The target was a bacterial ribbon-helix-helix protein of the CopG family.

Target sequence: METRVVTSHLPADLAEKLDGLAERLDRPKGWIVKEAISSYVALEEERRRMTLEALADVAARRTHDHAEIEAWARALGKPKRKRRR

Starting minibinder sequence: SQREFLSDTILRILDLARQLAEIDPDDEEGEERREEIEDEIMDLAREIKERFPGLPLFVALVEEVLDYPGKVAIILFYQYLSKNKNQLAAFV

Structure prediction before any mutation:
Amino acid sequence: METRVVTSHLPADLAEKLDGLAERLDRPKGWIVKEAISSYVALEEERRRMTLEALADVAARRTHDHAEIEAWARALGKPKRKRRR
Amino acid sequence: SQREFLSDTILRILDLARQLAEIDPDDEEGEERREEIEDEIMDLAREIKERFPGLPLFVALVEEVLDYPGKVAIILFYQYLSKNKNQLAAFV
Repeated sequence: METRVVTSHLPADLAEKLDGLAERLDRPKGWIVKEAISSYVALEEERRRMTLEALADVAARRTHDHAEIEAWARALGKPKRKRRR
Repeated sequence: SQREFLSDTILRILDLARQLAEIDPDDEEGEERREEIEDEIMDLAREIKERFPGLPLFVALVEEVLDYPGKVAIILFYQYLSKNKNQLAAFV
């Protein structure tokens, strides 16, 4: 697997928190940094993709209205009923 | 319950987003109200993230939506919720 070094200076209190977290989890600090960056990048990429898809839906008039979404949100708060045959 | 919390919080965000869409973007007197509403929406989204740590995308989407004018933002928010109905329901 190809790797590339990226260097950053952390505020001292953040670096200390990272040290404590690495000790608590029994994980190398580098592993935690890679996991955090991977998660951040994936989240940003998914956010961008969802936004472009939503804008395309608006342009195609594939939209929902407030009453539809509100009804769904209200139903979300209610216990699910078991189906009977 | 977590079910009621998620439902109530999403309903509150929806109501705030509707209010935001009604503010005239050219009204300087409305600017303070707009900022207050946006701050409350972000606080509510962060509460969802704290209760449901598997939904970090939700906070990111709310943050993205607030970069658009209020009338566009609320429609985008409807689309986001609709596309994620099953994922959100699975957490409750």

All structures and outcomes described here were predicted by computation at the binding interface, and none was measured.

Under L to A at position 61 and Y to R at position 68 of the binder, the predicted interface became weaker. L61 had rested on target M50, whereas alanine held no steady contact. Y68 had covered target L55, whereas arginine only grazed target T51. Either loss of nonpolar packing could have been responsible, and the starting sequence remained the working design.

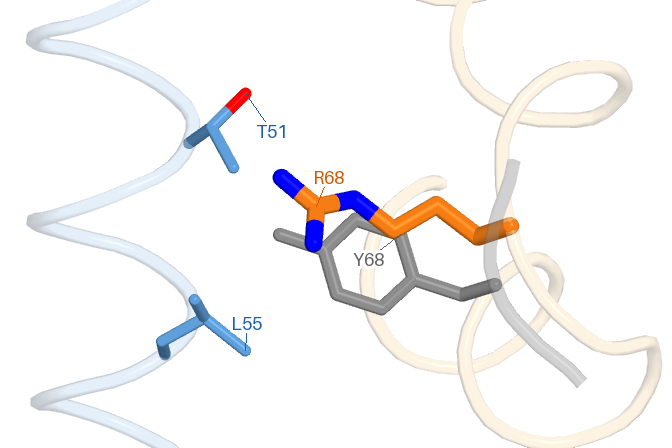
Y to R at position 68 is shown near target T51 and L55, with the old side chain gray, the new one orange and target residues blue. Throughout, dashed lines are the polar contacts of just the one model drawn; the text follows the consensus of the predictions, so the two can differ.

With I to V at position 74 and V to D at position 92, the binder was predicted to bind more loosely. Position 74 lost a marginal contact with target H66, and position 92 no longer lay against target L76, a poor partner for a charged group. Binder R3 also lost its packing on target G77 and K78.

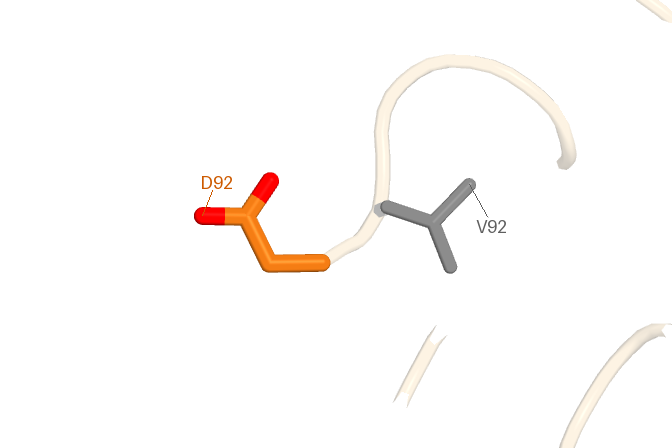
V to D at position 92 is shown with the old binder laid onto the new pose and no target residue near enough to draw.

The mutant with L to Y at position 11 and A to F at position 89 was far inferior to the working design in predicted binding. L11 had fitted against target E70, A73 and R74, while A89 had only skimmed target L76 and K80. The mutant could not be placed reliably, so crowding by the rings remained a conjecture.

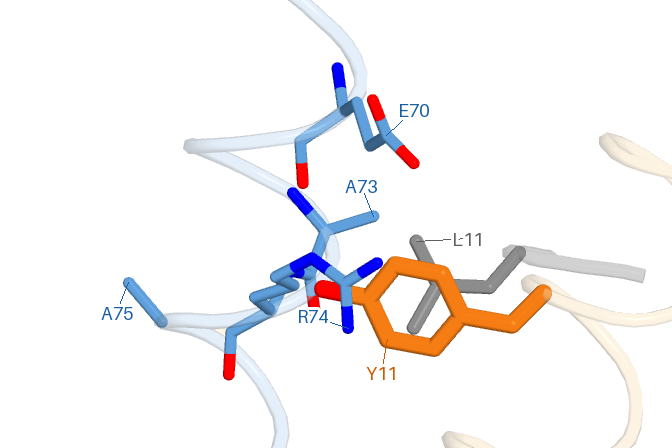
L to Y at position 11 is laid onto the earlier pose, beside target E70, A73, R74 and A75.

For R to K at position 3 with R to I at position 18, the computed verdict was a loss. R3 had stretched along target G77, K78 and P79, and R18 had met target H66. Shorter side chains might not have reached as well, but the mutant's binding position was too uncertain to tell.

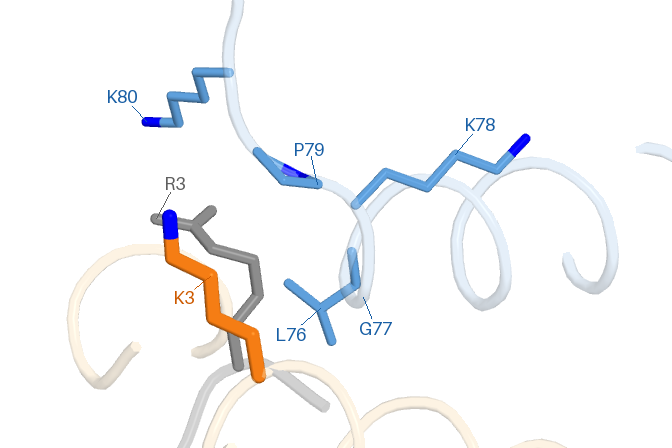
R to K at position 3 is shown with target residues L76 through K80.

The mutant carrying A to Y at position 60 and L to Y at position 76 was predicted to lose much affinity. A60 had just reached target R47, and binder L76 had sat against target A54 and L55. No dependable model of the complex emerged, although tyrosine may have been too bulky at either site.

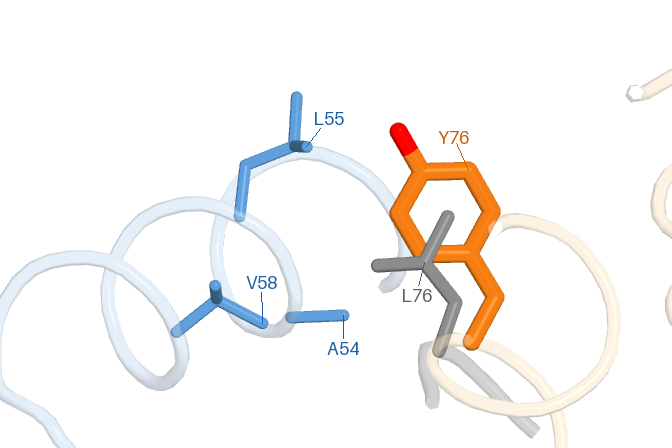
L to Y at position 76 is shown with target A54, L55 and V58.

Against the working design, E to D at position 64 tied on predicted affinity. Aspartate kept the salt bridge to target R47 but gave up packing on target T51, suggesting that the extra length of glutamate added little. The edit was not kept from this mutant.

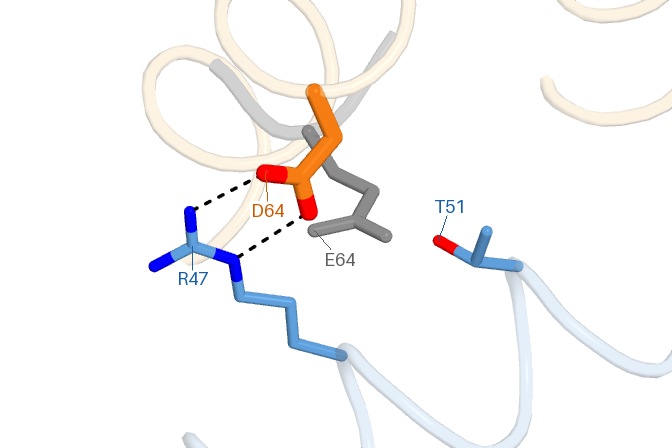
E to D at position 64 is shown with target R47 and T51.

Under L to F at position 11 and L to E at position 81, the modelled interface became much weaker. L11 had contacted target E70, A73 and R74, and L81 had packed against target I69 and W72. A ring at the first site or a charge on the second, hydrophobic one could have interfered, but no trustworthy pose was available to check.

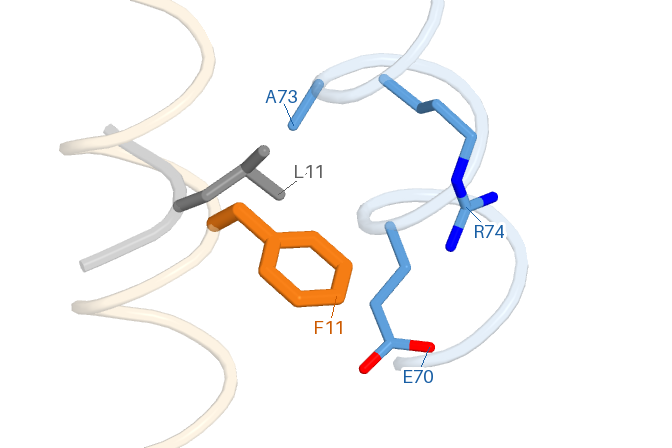
L to F at position 11 is shown with target E70, A73 and R74.

Once E to S at position 4 and L to H at position 57 were introduced, predicted binding was looser. E4 had made only a glancing contact with target G77, which serine lost. L57 had spanned target L43, E46 and R47, whereas histidine retained only L43, making this reduced packing the likelier cause.

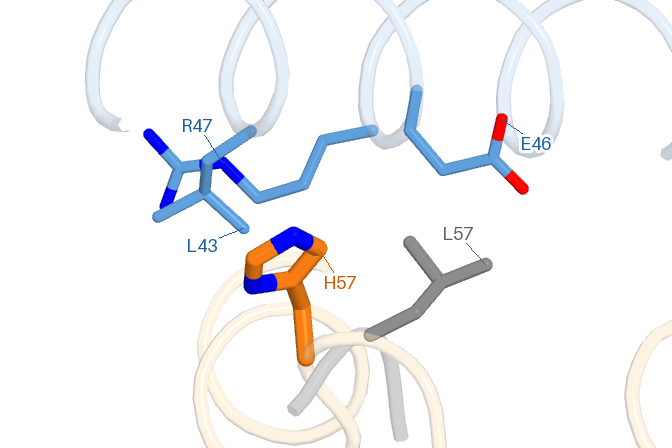
L to H at position 57 is shown with target L43, E46 and R47.

The mutant with N to I at position 84 was set against the working design, and its predicted binding was superior. Asparagine had scarcely reached target M50, whereas isoleucine packed against it, giving the methionine a suitably nonpolar neighbor. Binder K83 also gained contact with target A54. This mutant became the working design.

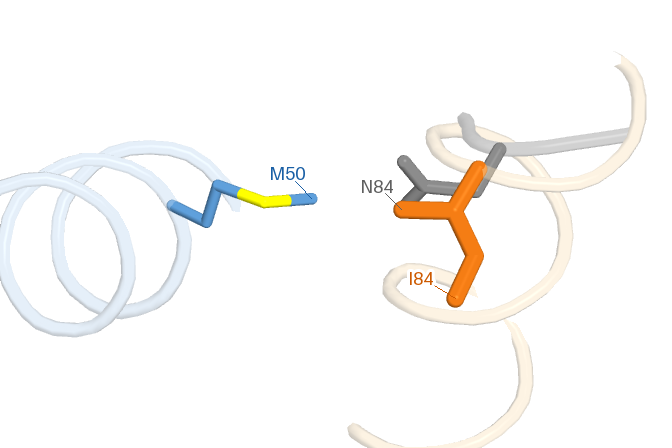
N to I at position 84 is shown with target M50.

For E to D at position 64 with Y to F at position 80, the computed verdict was a gain. D64 kept the salt bridge to target R47. Both positions lost hydrogen bonds to target T51, but F80 packed on target M50 as well as T51 and A54. Because D64 alone had been neutral in the earlier background, the more hydrophobic ring was the probable source. Both edits were carried forward.

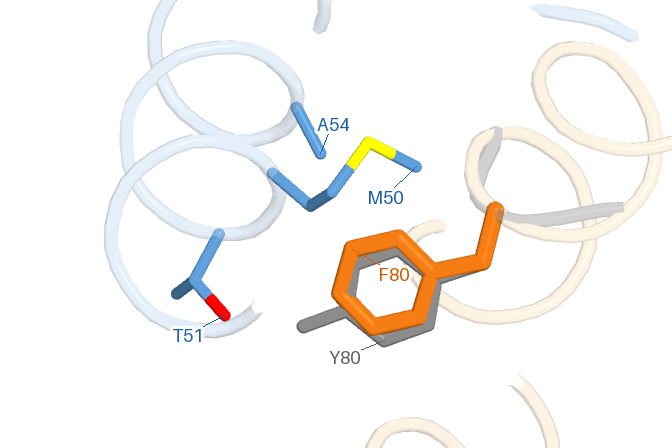
Y to F at position 80 is shown with target M50, T51 and A54.

The mutant with L to F at position 14 was predicted to lose a great deal of affinity. Leucine had touched target H66 and I69, whereas phenylalanine touched I69 and E70. Binder R18 left target H66 for a salt bridge with target E70, and binder L11 lost its E70 contact. The larger ring appeared to disturb its neighbors more than the new contacts could offset.

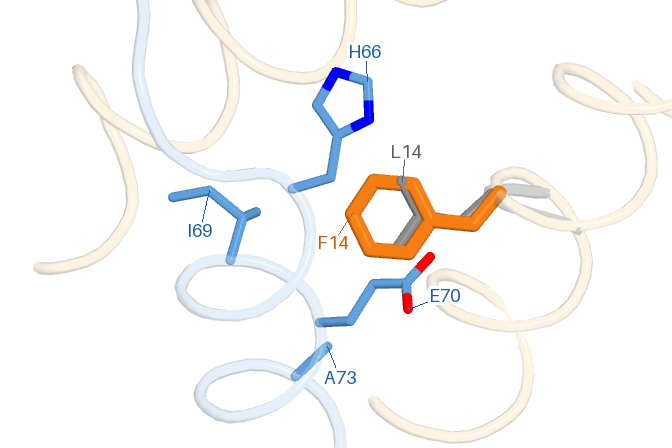
L to F at position 14 is shown with target H66, I69, E70 and A73.

Against the working design, L to V at position 11 with Q to I at position 79 won on predicted affinity. V11 kept target A73 and R74 while releasing E70, and nearby binder S7 gained a hydrogen bond to the backbone of target G77. I79 still packed on target A54 and T63 but lost glutamine's hydrogen bonds to target D57 and the backbone of R62 and H64. An easier fit of the binder's first helix or nonpolar burial at position 79 may have compensated. Both edits entered the working design, with their contributions unresolved.

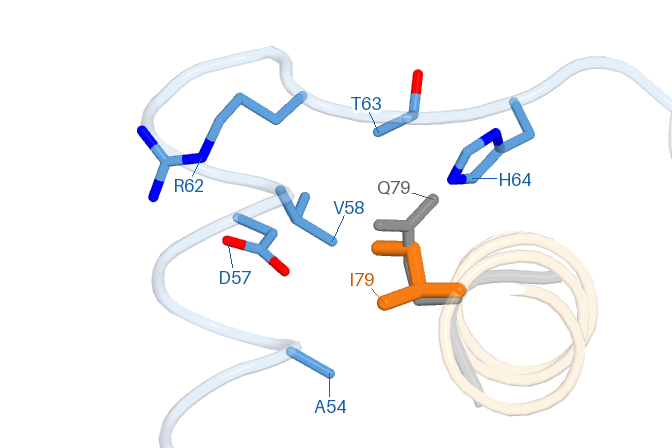
Q to I at position 79 is shown with target A54, D57, V58, R62, T63 and H64.

Under Y to A at position 78 and F to Y at position 80, the predicted interface became far weaker. Y78 had packed across target H64, D65, H66 and I69 and hydrogen-bonded to H66, while alanine merely brushed H64 and I69. Y80 regained its hydrogen bond to target T51 but lost target M50. Removing the ring at position 78 plausibly cost more, though neither edit was tested alone.

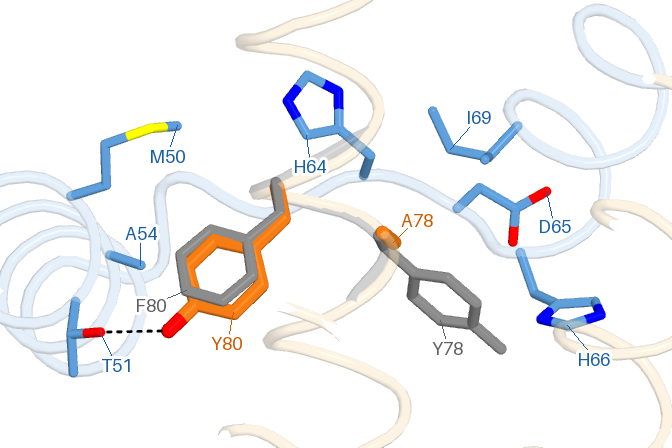
Y to A at position 78 and F to Y at position 80 are shown with target M50, T51, A54, H64, D65, H66 and I69.

With D to S at position 64 and K to P at position 83, the binder was expected to bind much more loosely. D64 had paired with target R47, and K83 had formed salt bridges with target E53 and D57 while lying on M50. The edits removed both charges and put proline inside a helix. Either change could have harmed the complex, whose arrangement remained uncertain.

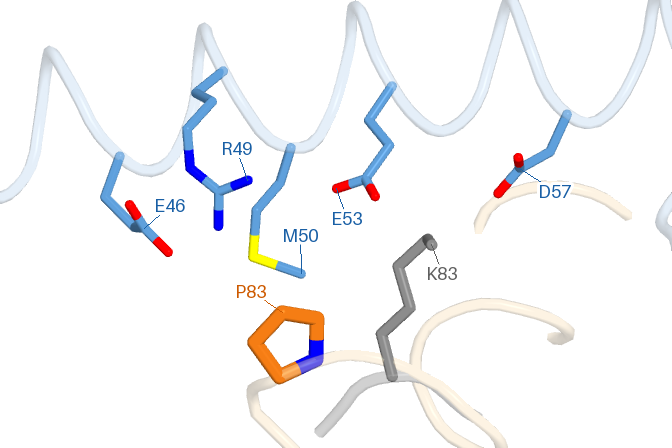
K to P at position 83 is laid onto the earlier pose, beside target E46, R49, M50, E53 and D57.

The mutant with Y to E at position 68 and L to V at position 81 proved inferior to the working design in computed binding. Binder E68 kept target L55 but lost T51, and V81 still reached target I69 and W72. Both replacements offered less nonpolar surface, a possible cause that the modest contact changes did not establish.

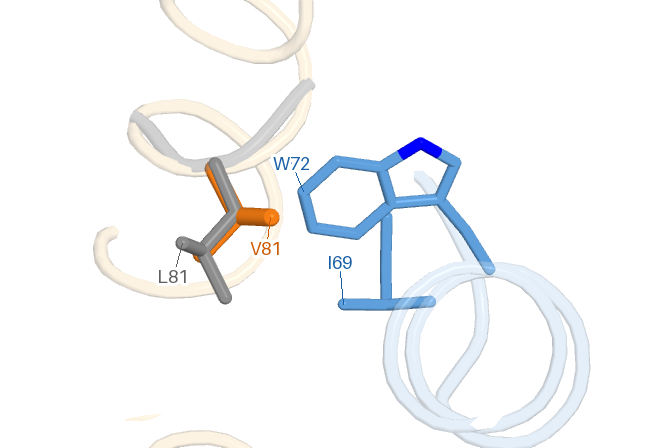
L to V at position 81 is shown with target I69 and W72.

For S to A at position 82, the computed verdict was neutral. Alanine still packed against target H64 without serine's hydrogen bond to it, so that bond seemed dispensable. The working design retained serine.

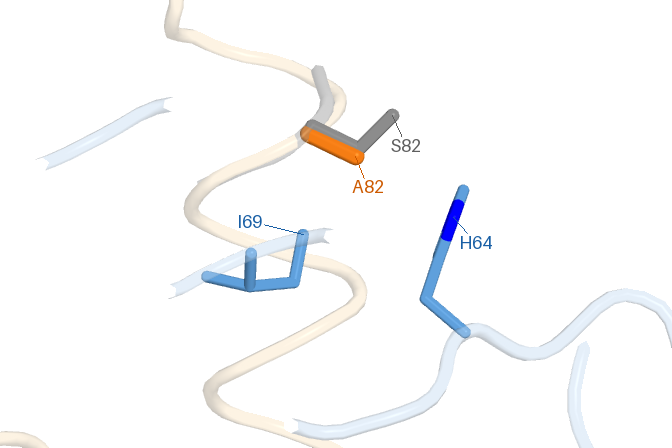
S to A at position 82 is shown with target H64 and I69.

The mutant with L to N at position 57 and A to I at position 89 suffered a large drop in predicted affinity. L57 had packed against target L43, E46, R47 and M50, whereas asparagine made only a hydrogen bond to the L43 backbone. Binder A60 and E63 also lost their polar links to target R47. Position 89 stayed peripheral, which pointed, as with histidine earlier, to the loss of leucine's packing.

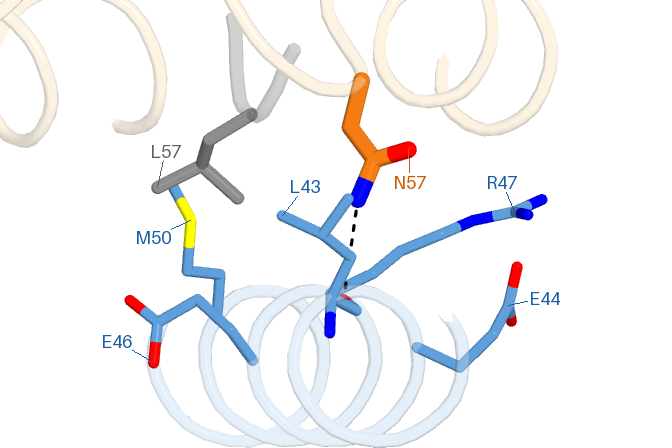
L to N at position 57 is shown with target L43, E44, E46, R47 and M50.

The best design combined L to V at position 11, E to D at position 64, Q to I at position 79, Y to F at position 80 and N to I at position 84. Its predicted binding was far better than that of the starting design, and its interface was modelled with confidence.

Final sequence: SQREFLSDTIVRILDLARQLAEIDPDDEEGEERREEIEDEIMDLAREIKERFPGLPLFVALVEDVLDYPGKVAIILFYIFLSKIKNQLAAFV

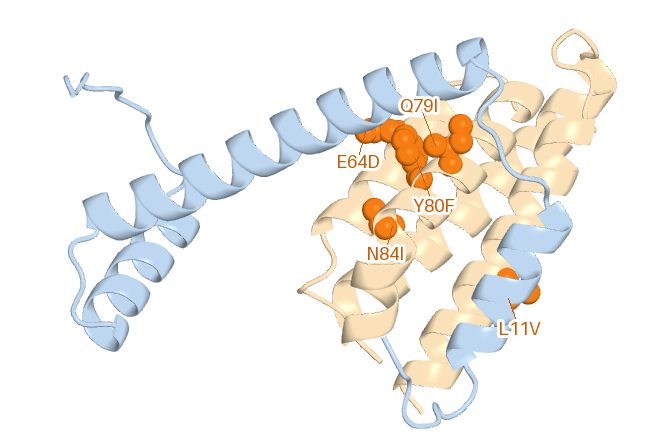
The final complex is shown with the target pale blue, the binder pale orange and the side chains that differ from the start as orange spheres.

Overall, the predictions favored closely fitted nonpolar side chains, chiefly on the binder's fourth helix. Binder L57, L61, F80 and I84 surrounded target M50, with I84 providing the only gain isolated to a single edit. Binder L76 and I79 covered target A54, L81 met target I69 and W72, and the aromatic Y68 and Y78 lay over target L55 and H66, respectively. On the first helix, the favored residues were aliphatic, with valine at position 11 and leucine at position 14. The preferred design also kept an acid at position 64 facing target R47 and a lysine at position 83 facing target E53 and D57, whereas hydrogen bonds from positions 79, 80 and 82 appeared expendable.

The predictions clearly disfavored phenylalanine at binder position 14. With less certainty, because the edits came in pairs, they also argued against rings at positions 11, 60 and 76, polar or charged replacements at 57, 68, 81 and 92, smaller side chains at 61, 78 and 81, replacing the arginines at 3 and 18, and proline at 83.